# Antibody replacements against a bacterial RpiB/LacA/LacB family sugar-phosphate isomerase

The target is a bacterial sugar-phosphate isomerase of the RpiB/LacA/LacB family: MTIYLGADHDGWLLKEKIKLSLQKQGYKVSDQGNLKHEADDDYPDYAKRVALMMKKNKDSRGILCCDSGQGMLMAANRFQHLRAAFAHSEASIKQARQDEDVNVLCLMTKNLNLKKAESFINTFLSSKFLAIPRYKRRVQKLNKLG

The starting antibody Fv, numbered sequentially along each chain: VH: QVQLQESGPGLVKPSETLSLTCTVSGGSIDRDMYAWGWIRQPPGKGLEWIGSILVGVYISYNPSLKSRVTISVDTSKNQFSLKMNSMTAADTAVYYCARVGYDKNRRASPEHTIYFDYWGQGTLVTVSS VL: QSALTQPPSVSGAPGQRVAISCTGSSANISEDNAVHWYQQLPRTAPKLLIYGSSNRASGVPDRFSGSQSGTSASLVITGLQPEDEADYFCQSYDTKLKSQVFGTGTKVTVL

All structures and binding effects here are computed predictions that still await testing at the bench.

## 1. Heavy Y102F and S109P

Heavy Y102 rests on target L13, while heavy S109 lies against target H37 and hydrogen-bonds to its backbone. Together, the Y102F and S109P replacements enhance predicted affinity for the target.

F102 keeps the leucine contact, so the hydroxyl looks dispensable. P109 gives up the hydrogen bond and only grazes target K36 and H37. Proline may compensate by stiffening CDR-H3, though neither change can be credited alone. Both enter the parent sequence, on which the next mutant is built.

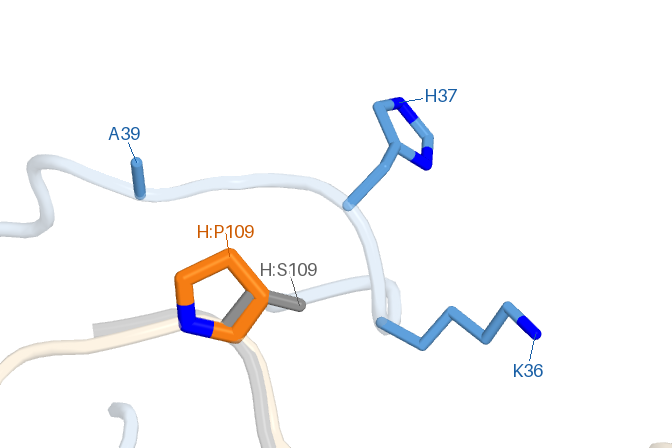
Heavy S109P beside target K36, H37 and A39, with the old side chain gray, the new one orange and target residues blue. Throughout, dashed lines are the polar contacts of just the one model drawn; some don't hold up in repeat predictions, and the text doesn't count them.

## 2. Heavy R31N and V55Y

Heavy R31 leans on target L114 and forms a salt bridge with target E118; heavy V55 brushes target K17 and L20. If you make R31N and V55Y, predicted binding goes down sharply.

The mutant has no reliable docked position. Asparagine cannot supply the salt bridge and tyrosine may crowd the target helix, so either could be responsible. The parent sequence stands.

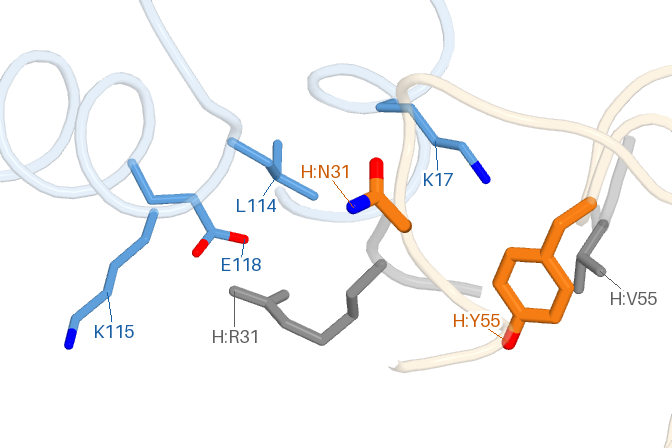
Heavy V55Y and R31N, superposed on the parent's pose, with target K17, L114, K115 and E118.

## 3. Heavy D30S and Y58H

Heavy D30 makes a backbone hydrogen bond to target K17, and heavy Y58 contacts target W12 and K36. The modelled consequence of D30S and Y58H for complex formation is a loss.

S30 preserves the backbone bond, whereas H58 keeps target K36 but loses W12. I suspect the smaller ring covers the tryptophan less well, although removing the aspartate's charge could also matter. Neither is kept.

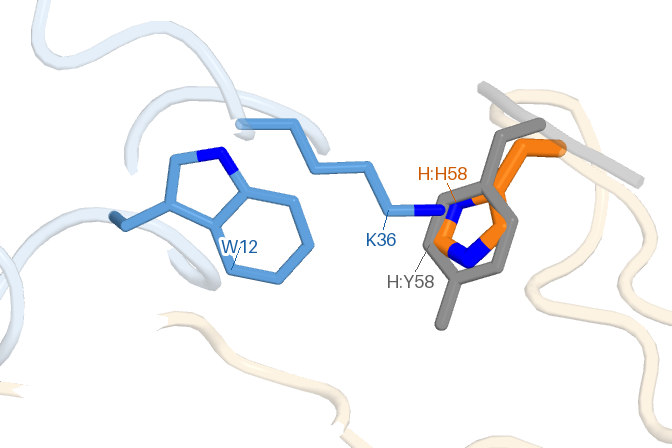
Heavy Y58H with target W12 and K36.

## 4. Heavy M33L and light K98G

Heavy M33 sits against target L13, L14 and K17; light K98, in CDR-L3, has no persistent target contact. Predicted binding after M33L and K98G: improved.

L33 touches the same residues, and light G98 still makes no lasting contact. Leucine, being less flexible than methionine, may settle onto this hydrophobic patch at lower entropic cost, but this pair alone cannot assign the gain. Both join the parent sequence.

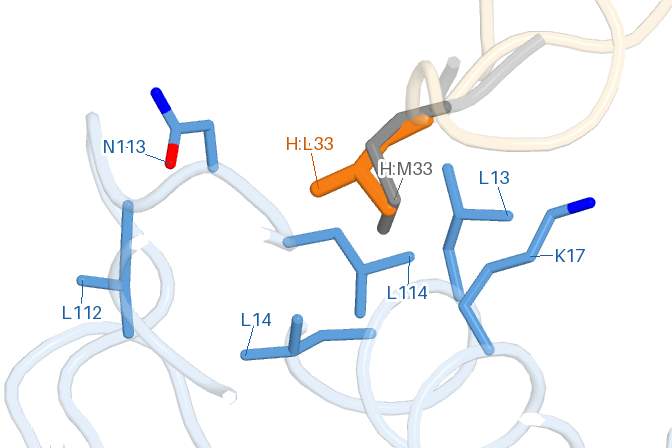
Heavy M33L among target L13, L14, K17 and L114.

## 5. Heavy D32W and R107L

Heavy D32 just reaches target K17, and heavy R107 forms a salt bridge with target D42. The D32W and R107L replacements greatly reduce predicted affinity.

No trustworthy arrangement of the complex emerges. Leucine cannot pair with the target's acidic loop, and tryptophan could distort CDR-H1, but their effects are inseparable here. Both are dropped.

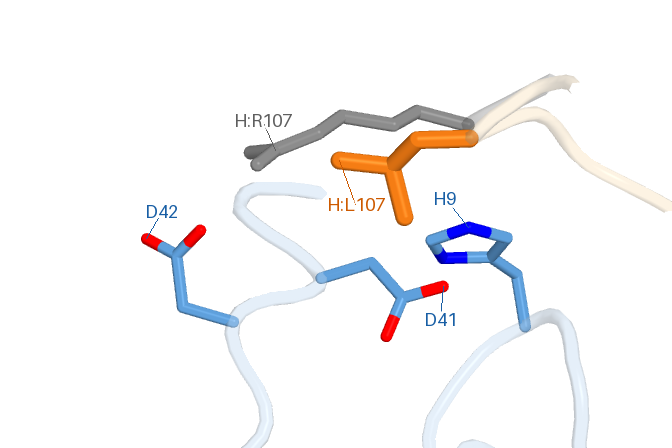
Heavy R107L, superposed on the parent's pose, near target H9, D41 and D42.

## 6. Heavy P110Y

Heavy P110, in CDR-H3, nestles against target W12 and K36. If you make P110Y, modelled binding goes down.

Tyrosine still meets target W12 but trades K36 for H37. The larger ring apparently cannot make up for proline's compact fit or its restraint on the backbone. The parent sequence keeps P110.

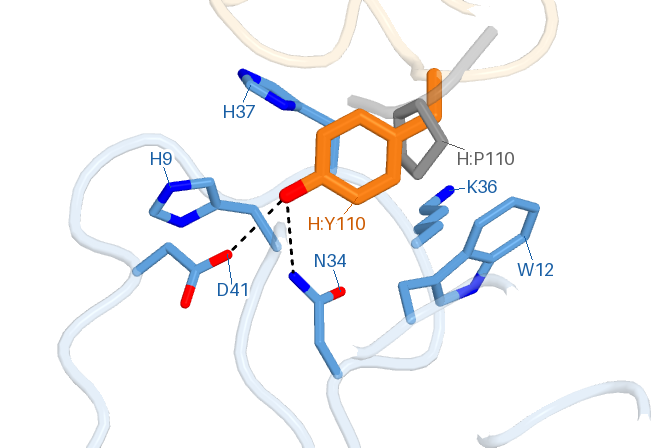
Heavy P110Y with target W12, K36, H37 and nearby residues.

## 7. Heavy V55F

In the current parent sequence, heavy V55 of CDR-H2 makes a backbone hydrogen bond to target K17. For complex formation, the predicted consequence of V55F is a large loss.

The antibody can no longer be placed with confidence, just as when tyrosine occupied this position in mutant 2. A backbone bond requires close approach, which probably leaves too little room for an aromatic ring. Valine stays.

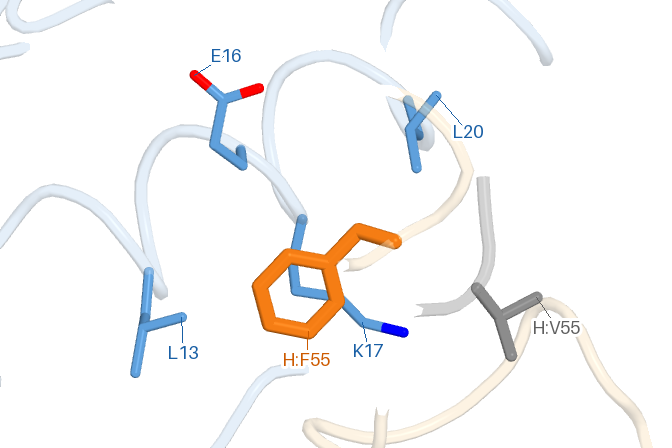
Heavy V55F beside target L13, E16, K17 and L20.

## 8. Heavy L33M

Heavy L33 contacts target L13, L14 and K17, and this mutant restores methionine while retaining light G98. Computed binding after L33M: reduced.

Methionine reaches the same partners, so the contacts do not explain the difference. The reversal does isolate position 33, however, and supports leucine as a contributor to the gain in mutant 4, perhaps through shape or lower flexibility. L33 remains.

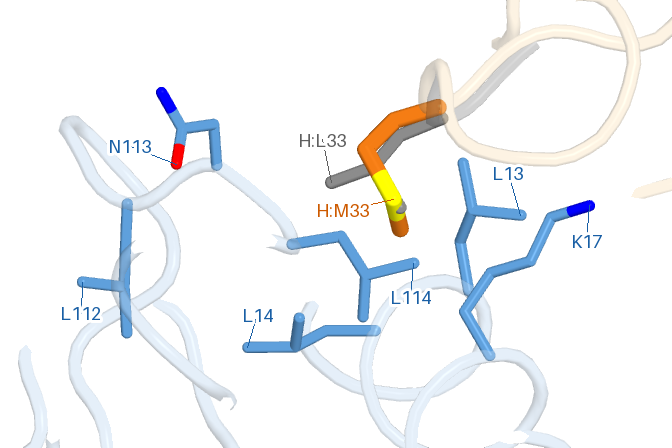
Heavy L33M among target L13, L14, K17 and L114.

## 9. Heavy G56W and K104Q

Heavy G56 lightly touches target L20, while heavy K104 skims target H9, D10 and T109. The G56W and K104Q replacements strongly reduce expected affinity.

The docking is too uncertain to read contacts from. My guess is that tryptophan strains or overfills the CDR-H2 turn where glycine sat, although the glutamine cannot be cleared. Neither is carried forward.

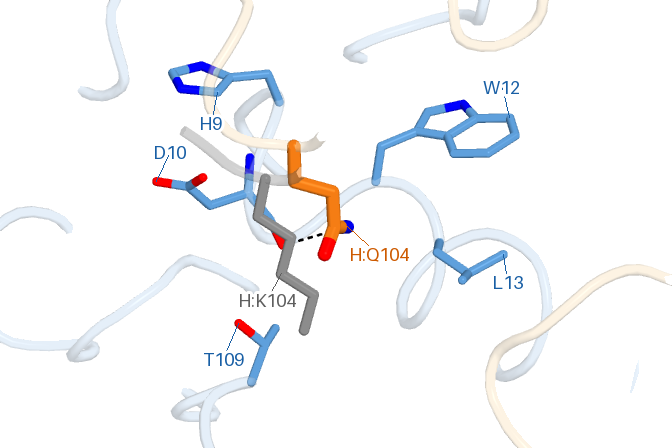
Heavy K104Q near target H9, D10, W12, L13 and T109.

## 10. Heavy R31M and E111Q

Heavy R31 engages target L114 and E118, and heavy E111 makes glancing contact with target K36. If you make R31M and E111Q, predicted binding falls steeply.

The model settles on no dependable binding mode. Each replacement removes a charge facing an opposite charge on the target, so weaker electrostatic complementarity is a plausible cause. The parent sequence is unchanged.

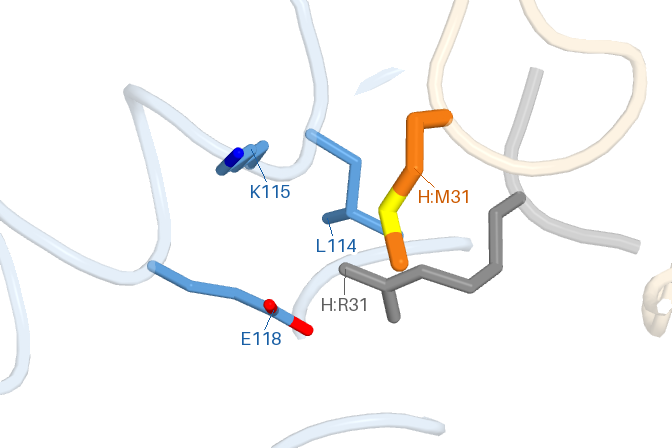
Heavy R31M with target L114, K115 and E118.

## 11. Heavy K104L

Heavy K104, in CDR-H3, has only marginal contact with target H9, D10 and T109. The computed consequence of K104L for complex formation is a gain.

L104 itself only brushes target H9, D10, W12 and L13. The clearer change is nearby, where heavy R106 now lies against target H9 and forms a salt bridge with target D42. Leucine may suit the edge of the hydrophobic patch and thereby help the loop present that arginine. K104L enters the parent sequence.

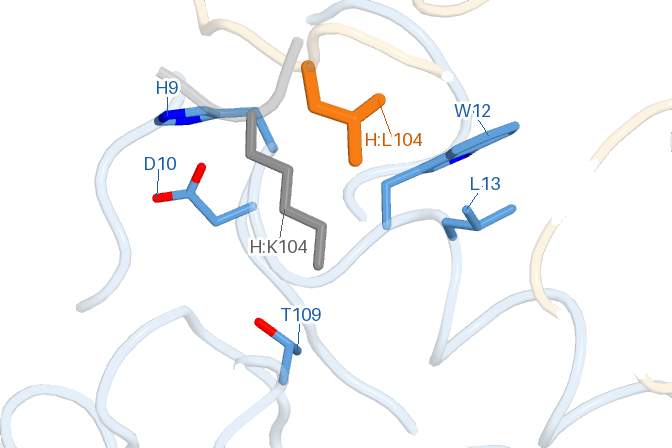
Heavy K104L near target H9, D10, W12, L13 and T109.

## 12. Heavy V57I and L104I

Heavy V57 rests on target W12 and E16, while heavy L104 skirts target H9, D10, W12 and L13. Predicted binding after V57I and L104I: much reduced.

I57 leaves target W12 and contacts E16, K17 and L20. I104 grazes only target H9 and D10, and heavy L54 loses its contact with target K17. These conservative replacements seem to disturb the fit around the tryptophan, though their shares are unknown. Both are discarded.

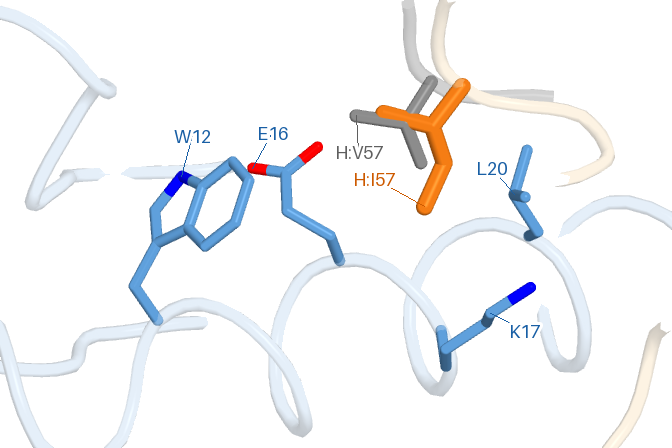
Heavy V57I with target W12, E16, K17 and L20.

## 13. Heavy L54I and V57F

Heavy L54 lies across target W12, L13 and K17, next to heavy V57 on target W12 and E16. The L54I and V57F replacements markedly reduce modelled affinity.

There is no credible docked structure to inspect. Moving a branch point and adding a ring may both be hard to accommodate where CDR-H2 meets the helix, consistent with mutant 12, which also enlarged position 57. Neither is retained.

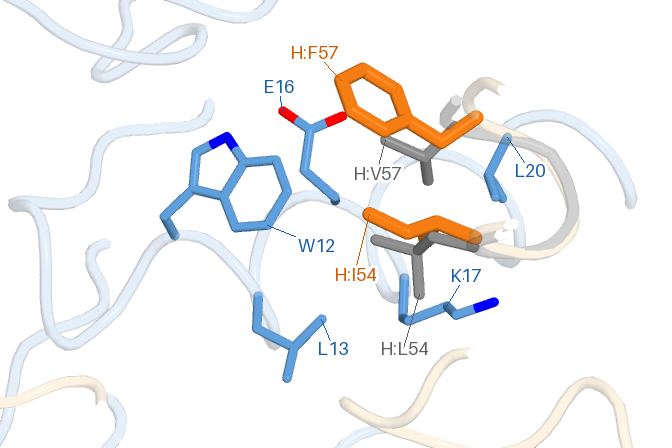
Heavy V57F and L54I, superposed on the parent's pose, with target W12, L13, E16, K17 and L20.

## 14. Heavy P109V and E111S

In this parent sequence, heavy P109 sits against target H37 and heavy E111 forms a salt bridge with target K36. If you make P109V and E111S, expected binding goes down.

V109 preserves the histidine contact, but S111 has no stable partner. The missing salt bridge is the visible candidate, and a looser loop without proline may add to the cost. P109 and E111 stay.

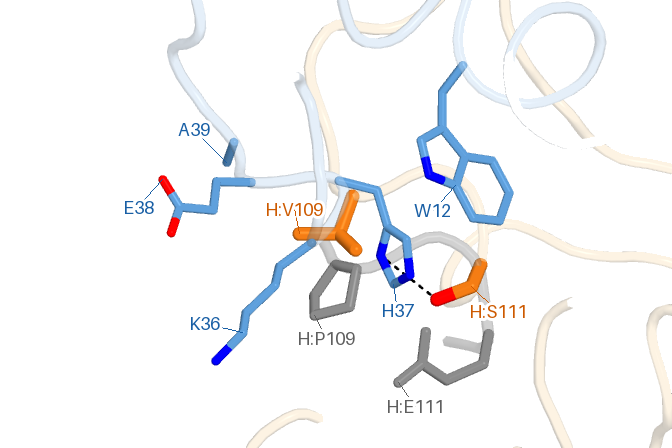
Heavy P109V and E111S beside target W12, K36, H37, E38 and A39.

## 15. Heavy F102I and R106Q

Heavy F102 covers target L13, while heavy R106 contacts target H9 and pairs with target D42. For complex formation, F102I and R106Q bring a large predicted loss.

I102 still meets target L13, but Q106 merely grazes target H37 and A39. The loop's contacts reshuffle: heavy L104 settles on target L13, heavy R107 pairs with target D40, and heavy P110 takes over target H37 from heavy P109. These apparently cannot offset losing the arginine's interactions, the aromatic ring, or both. The mutant is set aside.

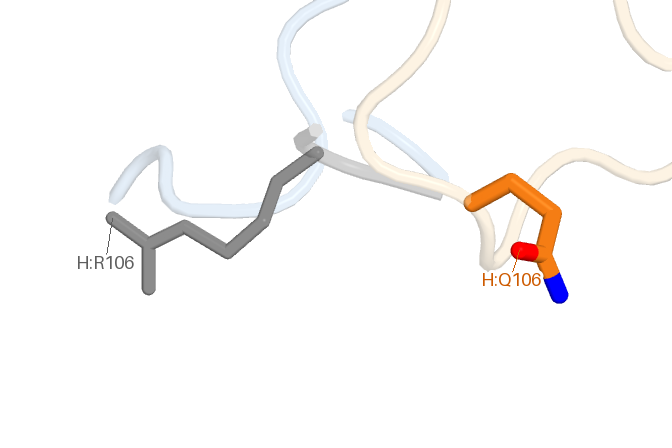
Heavy R106Q, with the parent superposed on the mutant's pose and no target residue near enough to draw.

## 16. Heavy R31E

Heavy R31 lies along target L114, with its positive charge paired to target E118. Computed binding after R31E: greatly reduced.

E31 has only slight contact with target L114 and K115, and presumably repels E118. The effects reach other loops: heavy V57 loses target W12 and heavy R106 loses target H9 and D42, although heavy R107 gains a salt bridge to target D40. This suggests that R31 helps orient the whole antibody, and the parent sequence keeps it.

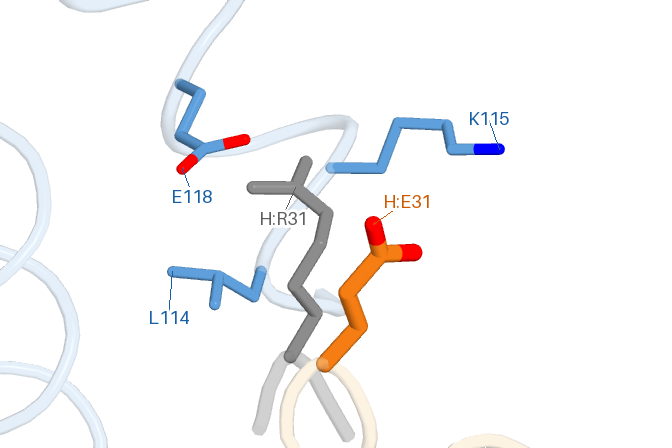
Heavy R31E with target L114, K115 and E118.

## 17. Heavy R31M and D103Y

Heavy R31 again starts against target L114 and E118, whereas heavy D103 has no consistent target contact. The R31M and D103Y replacements reduce predicted affinity.

M31 lies against target L114 and K115 without a salt bridge, and Y103 finds no regular partner. Methionine probably stands in for arginine's aliphatic stem while missing its charge. The loss is milder than in mutant 10, but both the accompanying replacement and the parent sequence differ. Neither change is adopted.

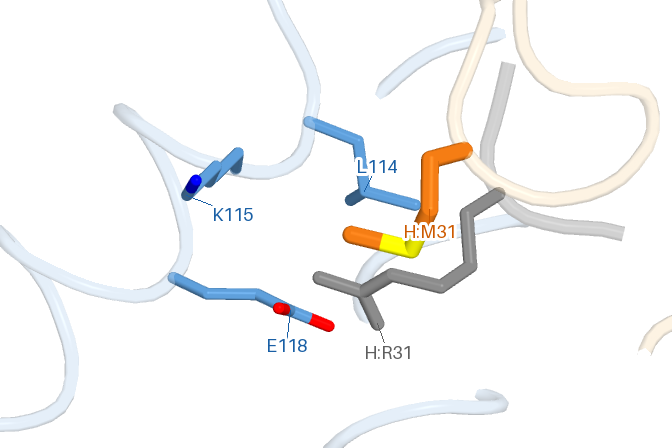
Heavy R31M beside target L114, K115 and E118.

## The resulting design and what this target wants

The best design is mutant 11, which carries heavy M33L, Y102F, K104L and S109P plus light K98G. It is predicted to bind far better than the starting antibody, and its interface is modelled with confidence.

Its sequence: VH: QVQLQESGPGLVKPSETLSLTCTVSGGSIDRDLYAWGWIRQPPGKGLEWIGSILVGVYISYNPSLKSRVTISVDTSKNQFSLKMNSMTAADTAVYYCARVGFDLNRRAPPEHTIYFDYWGQGTLVTVSS VL: QSALTQPPSVSGAPGQRVAISCTGSSANISEDNAVHWYQQLPRTAPKLLIYGSSNRASGVPDRFSGSQSGTSASLVITGLQPEDEADYFCQSYDTKLGSQVFGTGTKVTVL

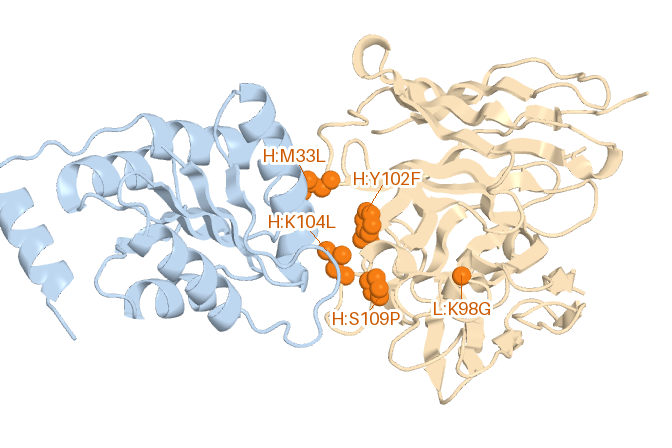
The final complex, with the target pale blue, the antibody pale orange and side chains that differ from the start as orange spheres.

The predictions favor a heavy-chain surface that fits closely over target W12, L13, L14 and K17. That means leucine at heavy 33 and 54, valine at 55 and 57, aromatic rings at 58 and 102, and proline at 110, with heavy 30 and 55 making backbone hydrogen bonds to target K17. Leucine at heavy 104 and proline at 109 may help mainly by shaping CDR-H3.

Around that core, they favor complementary charges: heavy R31 with target E118, heavy R106 with target D42, and heavy E111 with target K36. The evidence is most direct at heavy 31, 33, 55, 104 and 110, which were changed singly; the other preferences rest on paired replacements and modelled contacts.

The predictions argue against adding bulk at heavy 55 to 57, replacing heavy P110 with tyrosine, and neutralizing or reversing the paired charges. Even swaps among similar hydrophobic residues deserve care, because this surface appears sensitive to side-chain shape.